The target was a type II restriction endonuclease from an unclassified Caudoviricetes phage. Its binding site consisted of strand residues with neighboring loops and helices, and the starting design was a helical minibinder of 66 residues.

Target sequence: MPTHLNLRYAEIESLWPGVEAMQNLAEQYGIKDIFQDAGGKMLQLAIATGLDLIPGRTGPDAQDRMGNLYEVKTIDMSGKGSGFTTNHHLTRDTIARYRNRRFVFAMYDKITLHEAYLVEPDALEPVFQKWERTLRTQSHINNPKIPVEGIRELGTVMYMKDVAPAWMEGKRKPDCTPSRVTNTDAVPA

Starting binder sequence: MRKKTKREENEEYLRFLERQIRKHKRLLEKAKKESDPERRREDVARHELIIRELEKRAEMTKEKLA

Computed backbone of the complex, before any changes:
Amino acid sequence: MPTHLNLRYAEIESLWPGVEAMQNLAEQYGIKDIFQDAGGKMLQLAIATGLDLIPGRTGPDAQDRMGNLYEVKTIDMSGKGSGFTTNHHLTRDTIARYRNRRFVFAMYDKITLHEAYLVEPDALEPVFQKWERTLRTQSHINNPKIPVEGIRELGTVMYMKDVAPAWMEGKRKPDCTPSRVTNTDAVPA
Amino acid sequence: MRKKTKREENEEYLRFLERQIRKHKRLLEKAKKESDPERRREDVARHELIIRELEKRAEMTKEKLA
């Protein structure tokens, strides 16, 4: 006789081989634990965009085969937030680094990747200039945000998950294979 | 301050999709000129896939507006 609540134990046991398979895949991308540091979300993004992830909590988040460096920003569209938080503590030095990096803005429904956009730093220059004006009177900016709609206007789609007719309900649902999108180096500079 | 109607939201989305389709069609033509055969094959396939997905969504959005 099992010593646990059998209904939920059997359910999690039946799902766990899939989690293990995902973790084994993640290790090929340098992700040690899909449950830490948004590892599972980053796995999806790395596969969908073809970017190589750079380990560590400081410095750029990713790079491509050409050596371009990327900042990666994510948002959960199921939440109530309206924009991407770019940096917890943004300074003039942050902006200087951002001007030399490409950006990937990724939109999730909870843990599932739906859209990713490439934005060149030149497209963000008006945002950088606005932040620099604020920094004339402040030492830093906490959690500055970029609206989702602005990213869709400025960006180039790198990934878009297939969505079945759930569009009639105003929601996006995955309905096909995200692995068909494999290489972001093809998006022109 | 007026909230957008569902029709207005769909019209904006269709314009966005059409803009992305045009951009990727230009990127596709550029990718066909890549000199490295393996990179060319991968890049062409990638842009073709993205265009097909965008066109599928554009058609679904047009049906909502019909």
């Amino acid at each position: 006789m099992p010593t646990h609540l059998n209904l939920r134990y059997a359910e999690i046991e039946s799902l766990w081989p899939g989690v293990e398979a995902m973790q084994n895949l993640a290790e090929q991308y340098g992700i040690k634990d899909i449950f830490q540091d948004a590892g599972g979300k980053m796995l999806q993004l790395a596969i969908a965009t073809g970017l190589d992830l750079i380990p560590g909590r400081t410095g750029p988040d990713a790079q491509d085969r050409m050596g371009n460096l990327y900042e990666v920003k994510t948002i959960d569209m199921s939440g109530k937030g309206s924009g991407f938080t770019t940096n917890h503590h943004l300074t003039r030095d942050t902006i200087a680094r951002y001007r030399n990096r490409r950006f990937v803005f990724a939109m999730y429904d909870k843990i599932t990747l739906h859209e990713a956009y490439l934005v060149e730093p030149d497209a963000l220059e008006p945002v950088f200039q606005k932040w620099e004006r604020t920094l004339r009177t402040q030492s830093h900016i906490n959690n500055p945000k970029i609206p989702v709609e602005g990213i869709r206007e400025l960006g180039t789609v790198m990934y878009m998950k297939d969505v079945a007719p759930a569009w009639m309900e105003g929601k996006r649902k995955p309905d096909c294979t995200p692995s068909r999108v494999t290489n972001t180096d093809a998006v022109p500079a | 301050m007026r909230k957008k109607t569902k029709r207005e939201e769909n019209e904006e989305y269709l314009r966005f999709l059409e803009r992305q389709i045009r951009k990727h069609k230009r990127l596709l033509e550029k990718a066909k000129k890549e000199s490295d055969p393996e990179r060319r094959r991968e890049d062409v396939a990638r842009h073709e896939l993205i265009i097909r997905e965008l066109e599928k969504r554009a058609e679904m959005t047009k049906e909502k507006l019909a």

All structures and outcomes here were computed predictions, and none was tested experimentally.

## Design 1: E48K

E48K left predicted affinity about the same. The binder shifted its pose, but neither side chain at this helix 2 position made steady contact with the target. The starting design remained the running best.

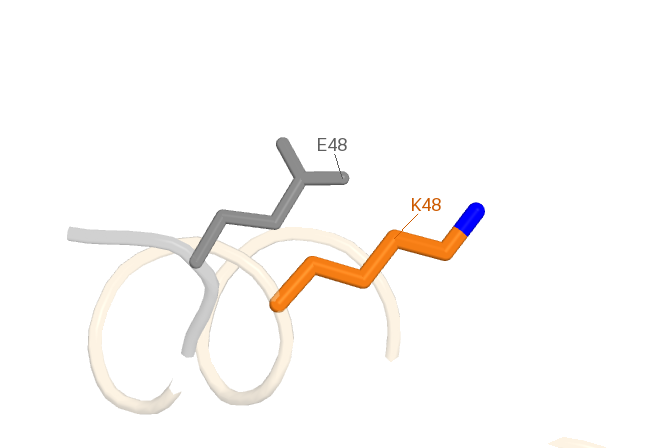
E48K, with no target residue near enough to draw; close-ups show the old side chain in gray, the new in orange and target residues in blue. The close-ups each come from a single predicted structure, whose polar contacts are dashed; a bond that most other predictions lack is treated as absent in the text.

## Design 2: Y13F+H47L

Y13F+H47L was level with the running best and was not kept. On helix 1, Y13 had only grazed target M160, whereas F13 packed against target M160, V163 and M168. Position 47 on helix 2 had no lasting contact in either form. The pose moved and binder K23 lost its hydrogen bond to target T156, possibly offsetting the added packing.

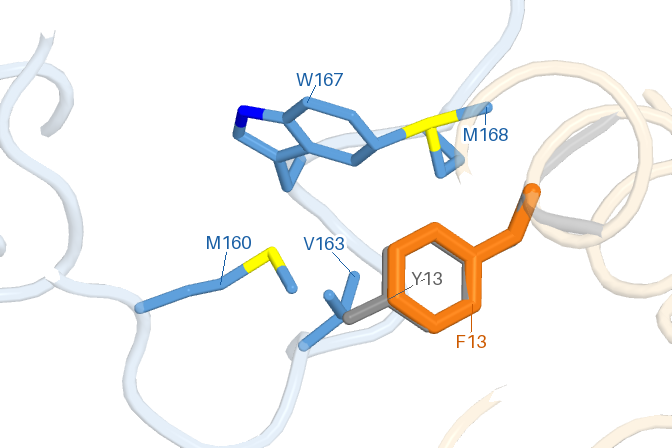
Y13F near target M160, V163, W167 and M168, with the old binder overlaid on the new pose.

## Design 3: Q20N

With Q20N, predicted affinity decreased. Q20 on helix 1 had hydrogen-bonded to the backbone of target G155 and V157 and packed against the latter. Asparagine keeps the amide but is one carbon shorter, so reach may have been limiting in this background. The variant could not be placed reliably, leaving that explanation uncertain.

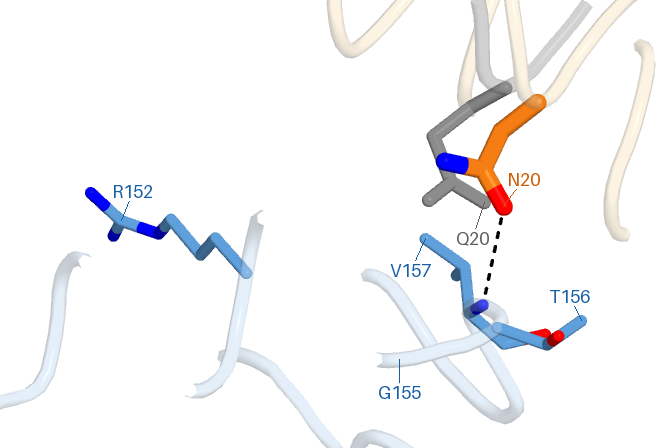
Q20N beside target R152, G155, T156 and V157.

## Design 4: R39W+L49M

R39W+L49M was predicted to bind more tightly and became the running best. On helix 2, R39 had held its positive charge close to target R65, whereas W39 packed against target R65 and M66. Position 49 made no steady contact before or after. Trading repulsion for aromatic packing was the likelier cause, although neither substitution was tested alone.

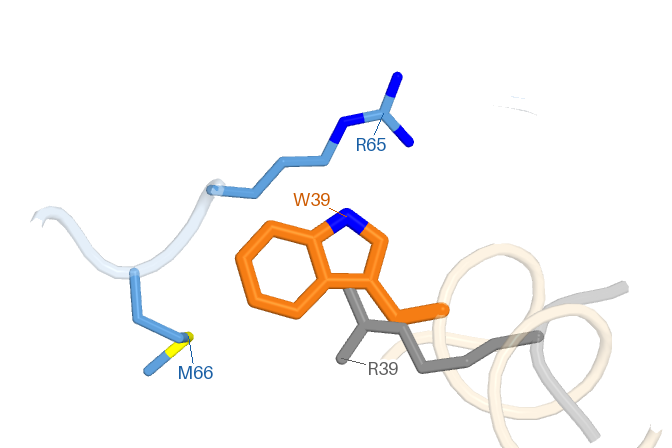
R39W beside target R65 and M66.

## Design 5: Q20D

Predicted affinity was lower with Q20D, so Q20 stayed. D20 kept a backbone hydrogen bond to target V157 but lost the packing there and the bond to target G155. Elsewhere, binder F16 gained packing with target V157, and binder R19 bonded to the backbone of target R152 and E153, while binder R46 released target A48. Charged aspartate cannot donate a hydrogen bond as an amide does, which may have suited this backbone poorly.

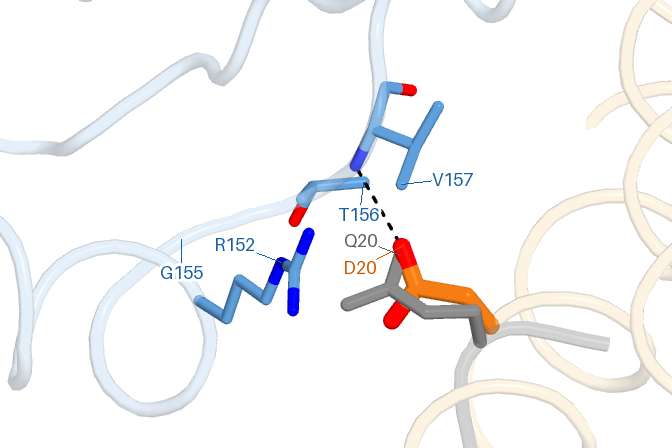
Q20D with target R152, G155, T156 and V157.

## Design 6: Q20H+L27A

Q20H+L27A was far inferior by the score and was discarded. No reliable pose emerged. A rigid histidine ring may have fitted badly where the amide had met the target strand, but L27A also shortened a helix 1 residue that had brushed target T156. The effects could not be separated.

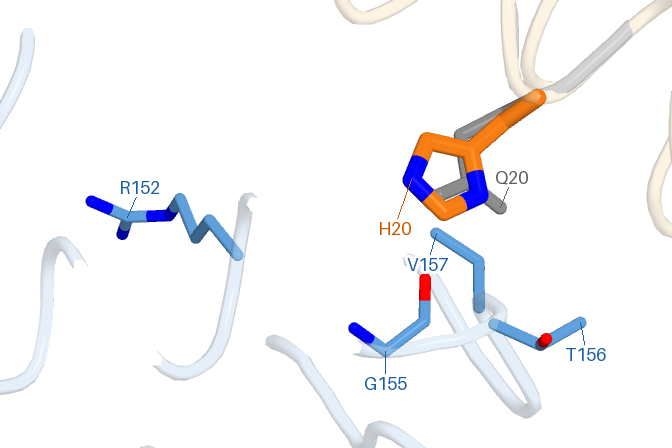
Q20H overlaid on the earlier pose, near target R152, G155, T156 and V157.

## Design 7: R46Y

R46Y was predicted to bind more weakly and was dropped. R46 on helix 2 had hydrogen-bonded to the backbone of target A48, while Y46 lay against target W167 in a shifted pose. Binder I50 lost its packing with target M158, and binder K23 switched its hydrogen bond from target T156 to the backbone of target G155. The new aromatic contact apparently did not compensate for this rearrangement.

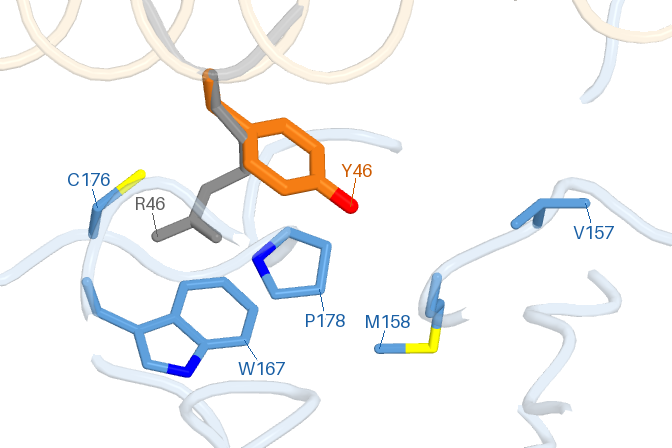
R46Y near target V157, M158 and W167, with the old binder overlaid on the new pose.

## Design 8: E42D

E42D made no appreciable difference to predicted affinity, and E42 stayed. Both acids formed a salt bridge from helix 2 to target R65, suggesting that either length was adequate.

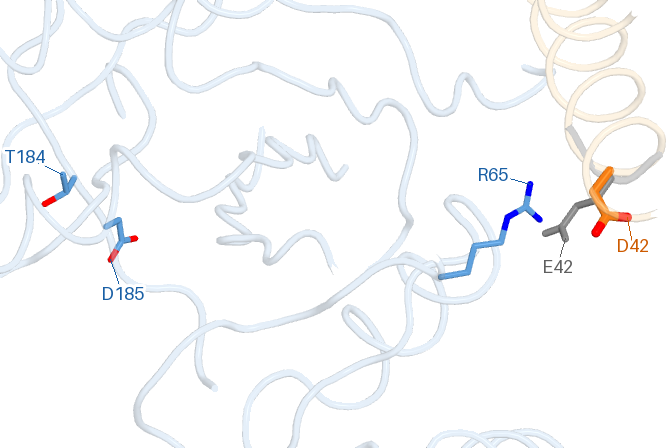
E42D with target R65, T184 and D185.

## Design 9: R57V

Predicted affinity decreased sharply with R57V, which was rejected. R57 on helix 2 had rested against target M160 and hydrogen-bonded to the backbone of target K161. The variant had no dependable pose. Valine lacks both the reach and the side-chain donors of arginine, so it probably removed an anchor.

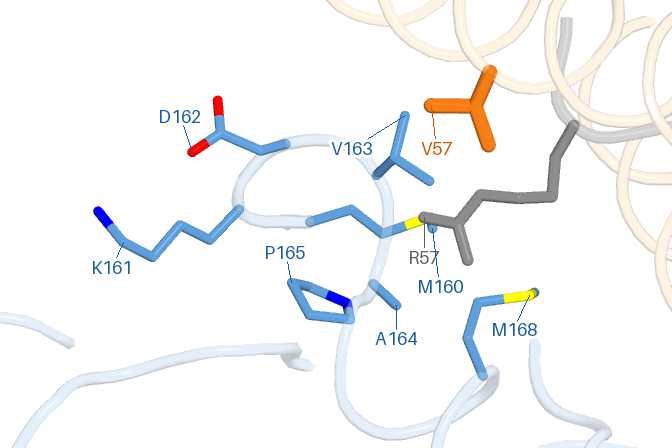
R57V beside target M160, K161, V163 and M168.

## Design 10: F16M

F16M increased predicted affinity and was carried forward. Like phenylalanine, M16 on helix 1 packed against target Y117 and R152. Nearby, binder Y13 left target M168 to hydrogen-bond with target E115 and pack against target E115 and R152. Binder R46 lost its bond to target A48, and binder L54 its packing with target M160. The flexible methionine may have let helix 1 settle more favorably despite those losses.

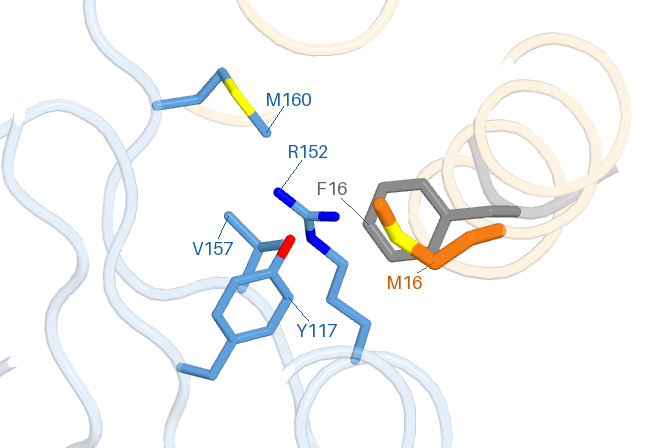
F16M among target Y117, R152, V157 and M160.

## Design 11: E9K

E9K was comparable to the running best by the score and was not adopted. Neither residue at this helix 1 position engaged the target steadily. Binder M60 lost its packing with target M168 at no evident cost.

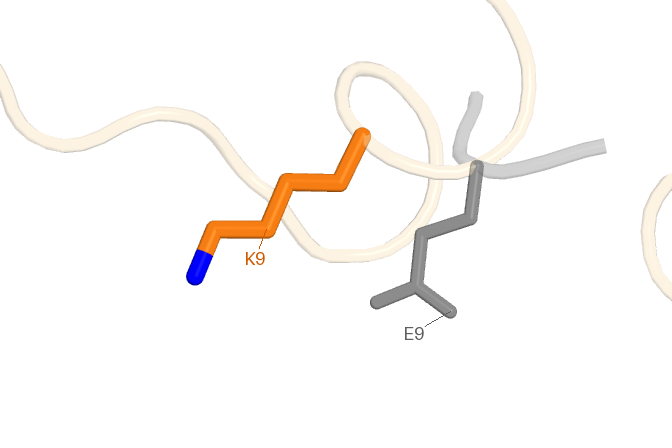
E9K, with no target residue close enough to show.

## Design 12: Q20N

Q20N, now made on top of R39W+L49M+F16M, gave higher predicted affinity and became the running best. N20 retained the backbone hydrogen bond and packing with target V157 but gave up target G155 and T156. Binder Y13 regained target M168 and binder R46 regained the backbone of target A48, while binder K64 stopped packing against target M168.

The same substitution had been inferior in design 3. Having M16 one helical turn away may have let the shorter amide fit, though the contacts did not establish this.

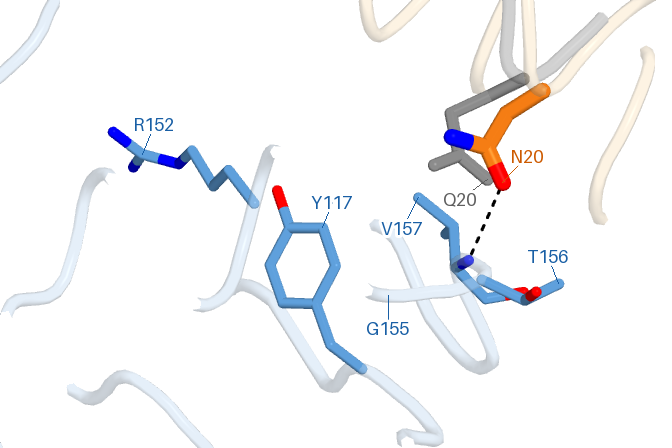
Q20N among target Y117, R152, G155, T156 and V157.

## Design 13: L17A+K64R

Predicted affinity held steady with L17A+K64R, and neither substitution was kept. On helix 1, A17 lost a marginal contact with target M160. On helix 2, R64 preserved the backbone hydrogen bond to target M168 and added packing there. Binder N20 and I50 also gained packing with target T156 and V157, respectively, without a net benefit.

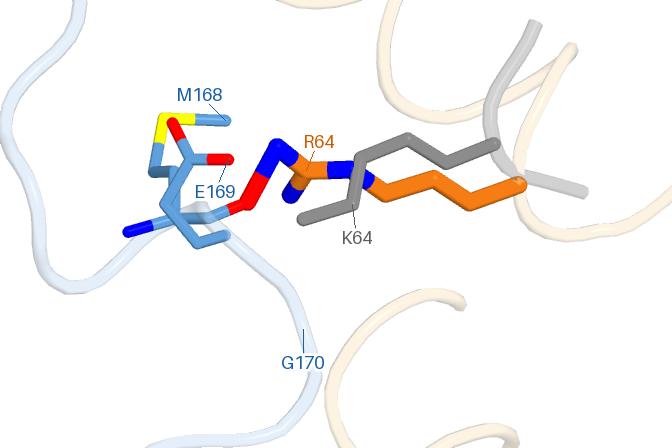
K64R beside target M168, E169 and G170.

## Design 14: E48K

Repeated on the current running best, E48K again left predicted affinity essentially unchanged and was set aside. Position 48 still had no stable target contact, consistent with its indifference to charge.

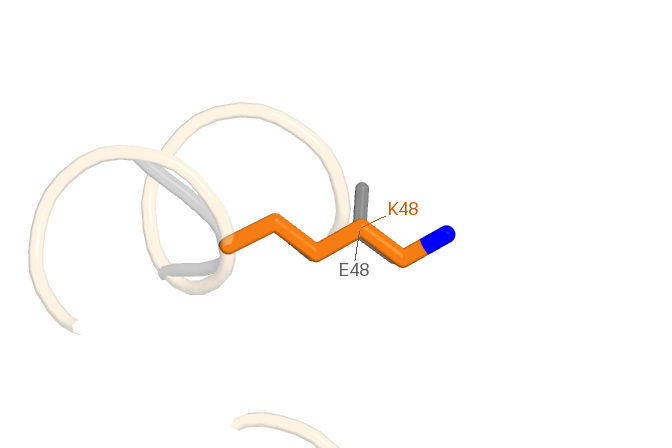
E48K, with no target residue within drawing range.

## Design 15: E53N

E53N was superior by the score and became the running best. E53 on helix 2 had packed against target M160 and D162, bringing two negative charges together. N53 kept that packing, extended it to target K161 and hydrogen-bonded to the backbone of target M160. The neutral amide probably helped both by relieving repulsion and by pairing with the backbone.

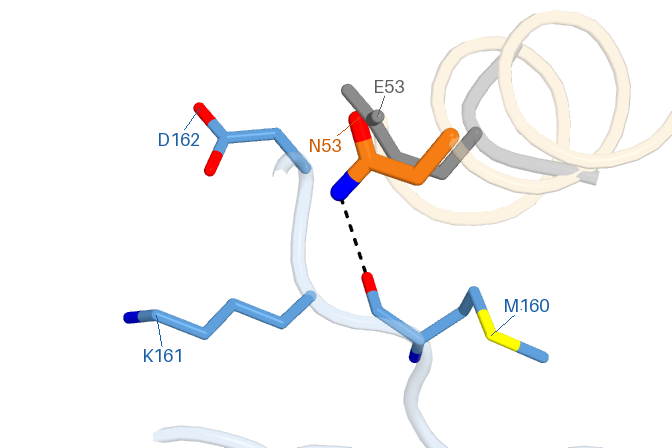
E53N beside target M160, K161 and D162.

## Design 16: K23R

K23R was predicted to bind about as tightly as the running best, so K23 stayed. Both long, basic side chains reached from helix 1 to pack against and hydrogen-bond with target T156, and they appeared interchangeable.

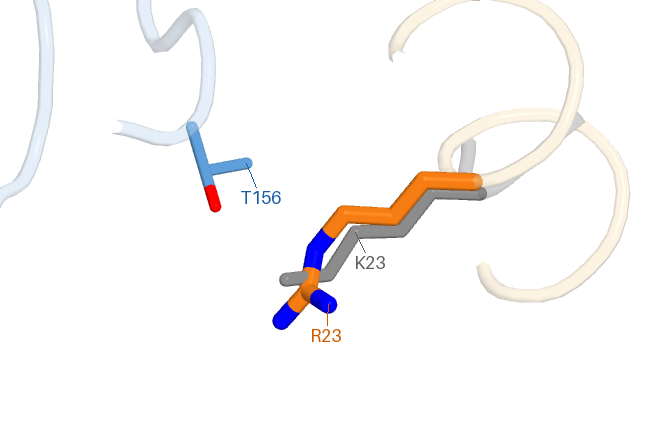
K23R next to target T156.

## Design 17: I50F

Predicted affinity was much lower with I50F, and I50 was retained. F50 on helix 2 still touched target M158 and also reached target Y159, but binder R46 lost the backbone hydrogen bond and packing it had by then formed with target T49. The larger ring may have crowded the interface and disturbed this neighbor one turn away.

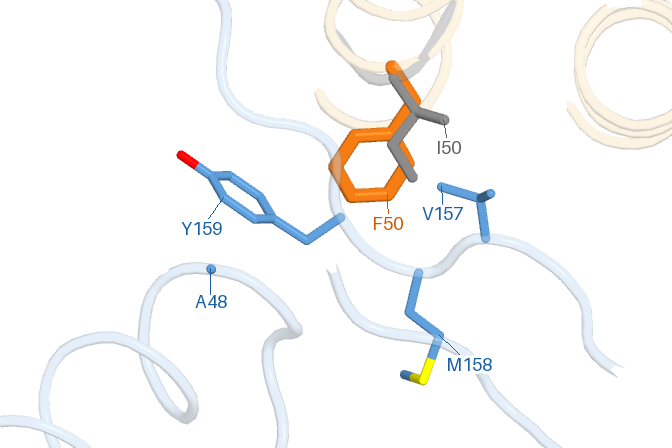
I50F among target A48, V157, M158 and Y159.

## Design 18: Y13R

Y13R decreased predicted affinity and was not kept. Y13 had hydrogen-bonded to target E115 and packed against target E115, R152 and M168, whereas R13 only skimmed the last of these. Losing the ring probably cost that packing, and the positive charge of target R152 may also have disfavored arginine.

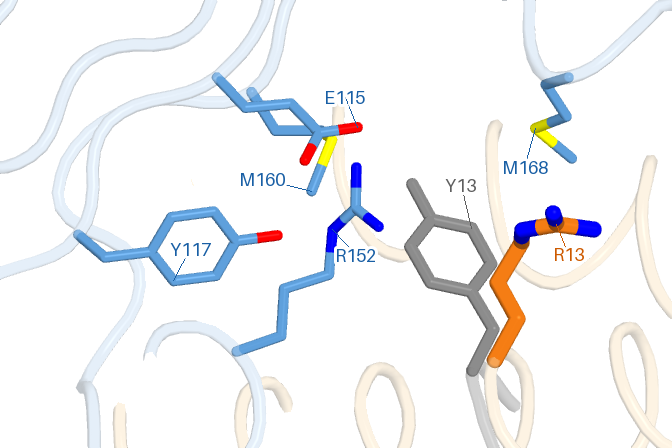
Y13R among target E115, Y117, R152, M160 and M168.

## Final design

Design 15 was the best overall and far superior to the start by the score. It carried F16M+Q20N+R39W+L49M+E53N, and its interface was predicted with confidence.

Final binder sequence: MRKKTKREENEEYLRMLERNIRKHKRLLEKAKKESDPEWRREDVARHEMIIRNLEKRAEMTKEKLA

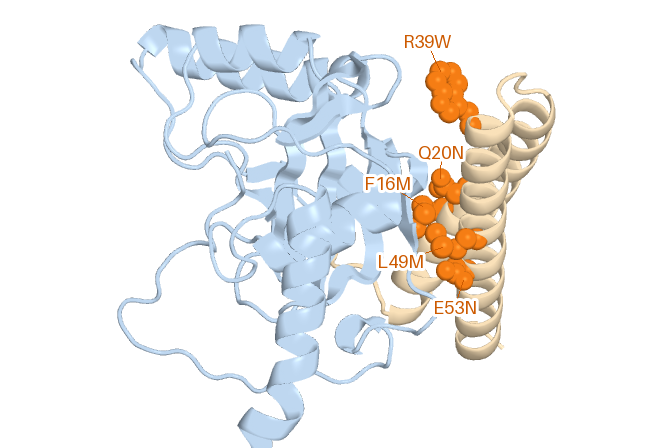
The final complex, with the target in pale blue, the binder in pale orange and side chains that differ from the start as orange spheres.

The predictions favored polar side chains that hydrogen-bonded to the target backbone: binder N20 and H24 at target V157, neutral binder N53 at target M160, and binder R46 at target T49. Binder R57 supplied a long, basic side chain that reached the backbone of target K161 and V163 and formed a salt bridge with target E115. Position 20 favored an amide, whose preferred length depended on the rest of the binder.

Around these bonds, the predictions favored an aromatic residue at binder position 13, flexible methionine at 16, a long basic residue at 23 and compact isoleucine at 50. Binder W39 and M49, favored as a pair, ended up against target R65 and Y159, respectively. Charge reversals at binder positions 9 and 48 offered nothing. The predictions argued against placing like charges beside target R65 or D162 and, on the binder, against arginine at 13, aspartate at 20, aromatic rings at 46 or 50, and a short nonpolar residue at 57.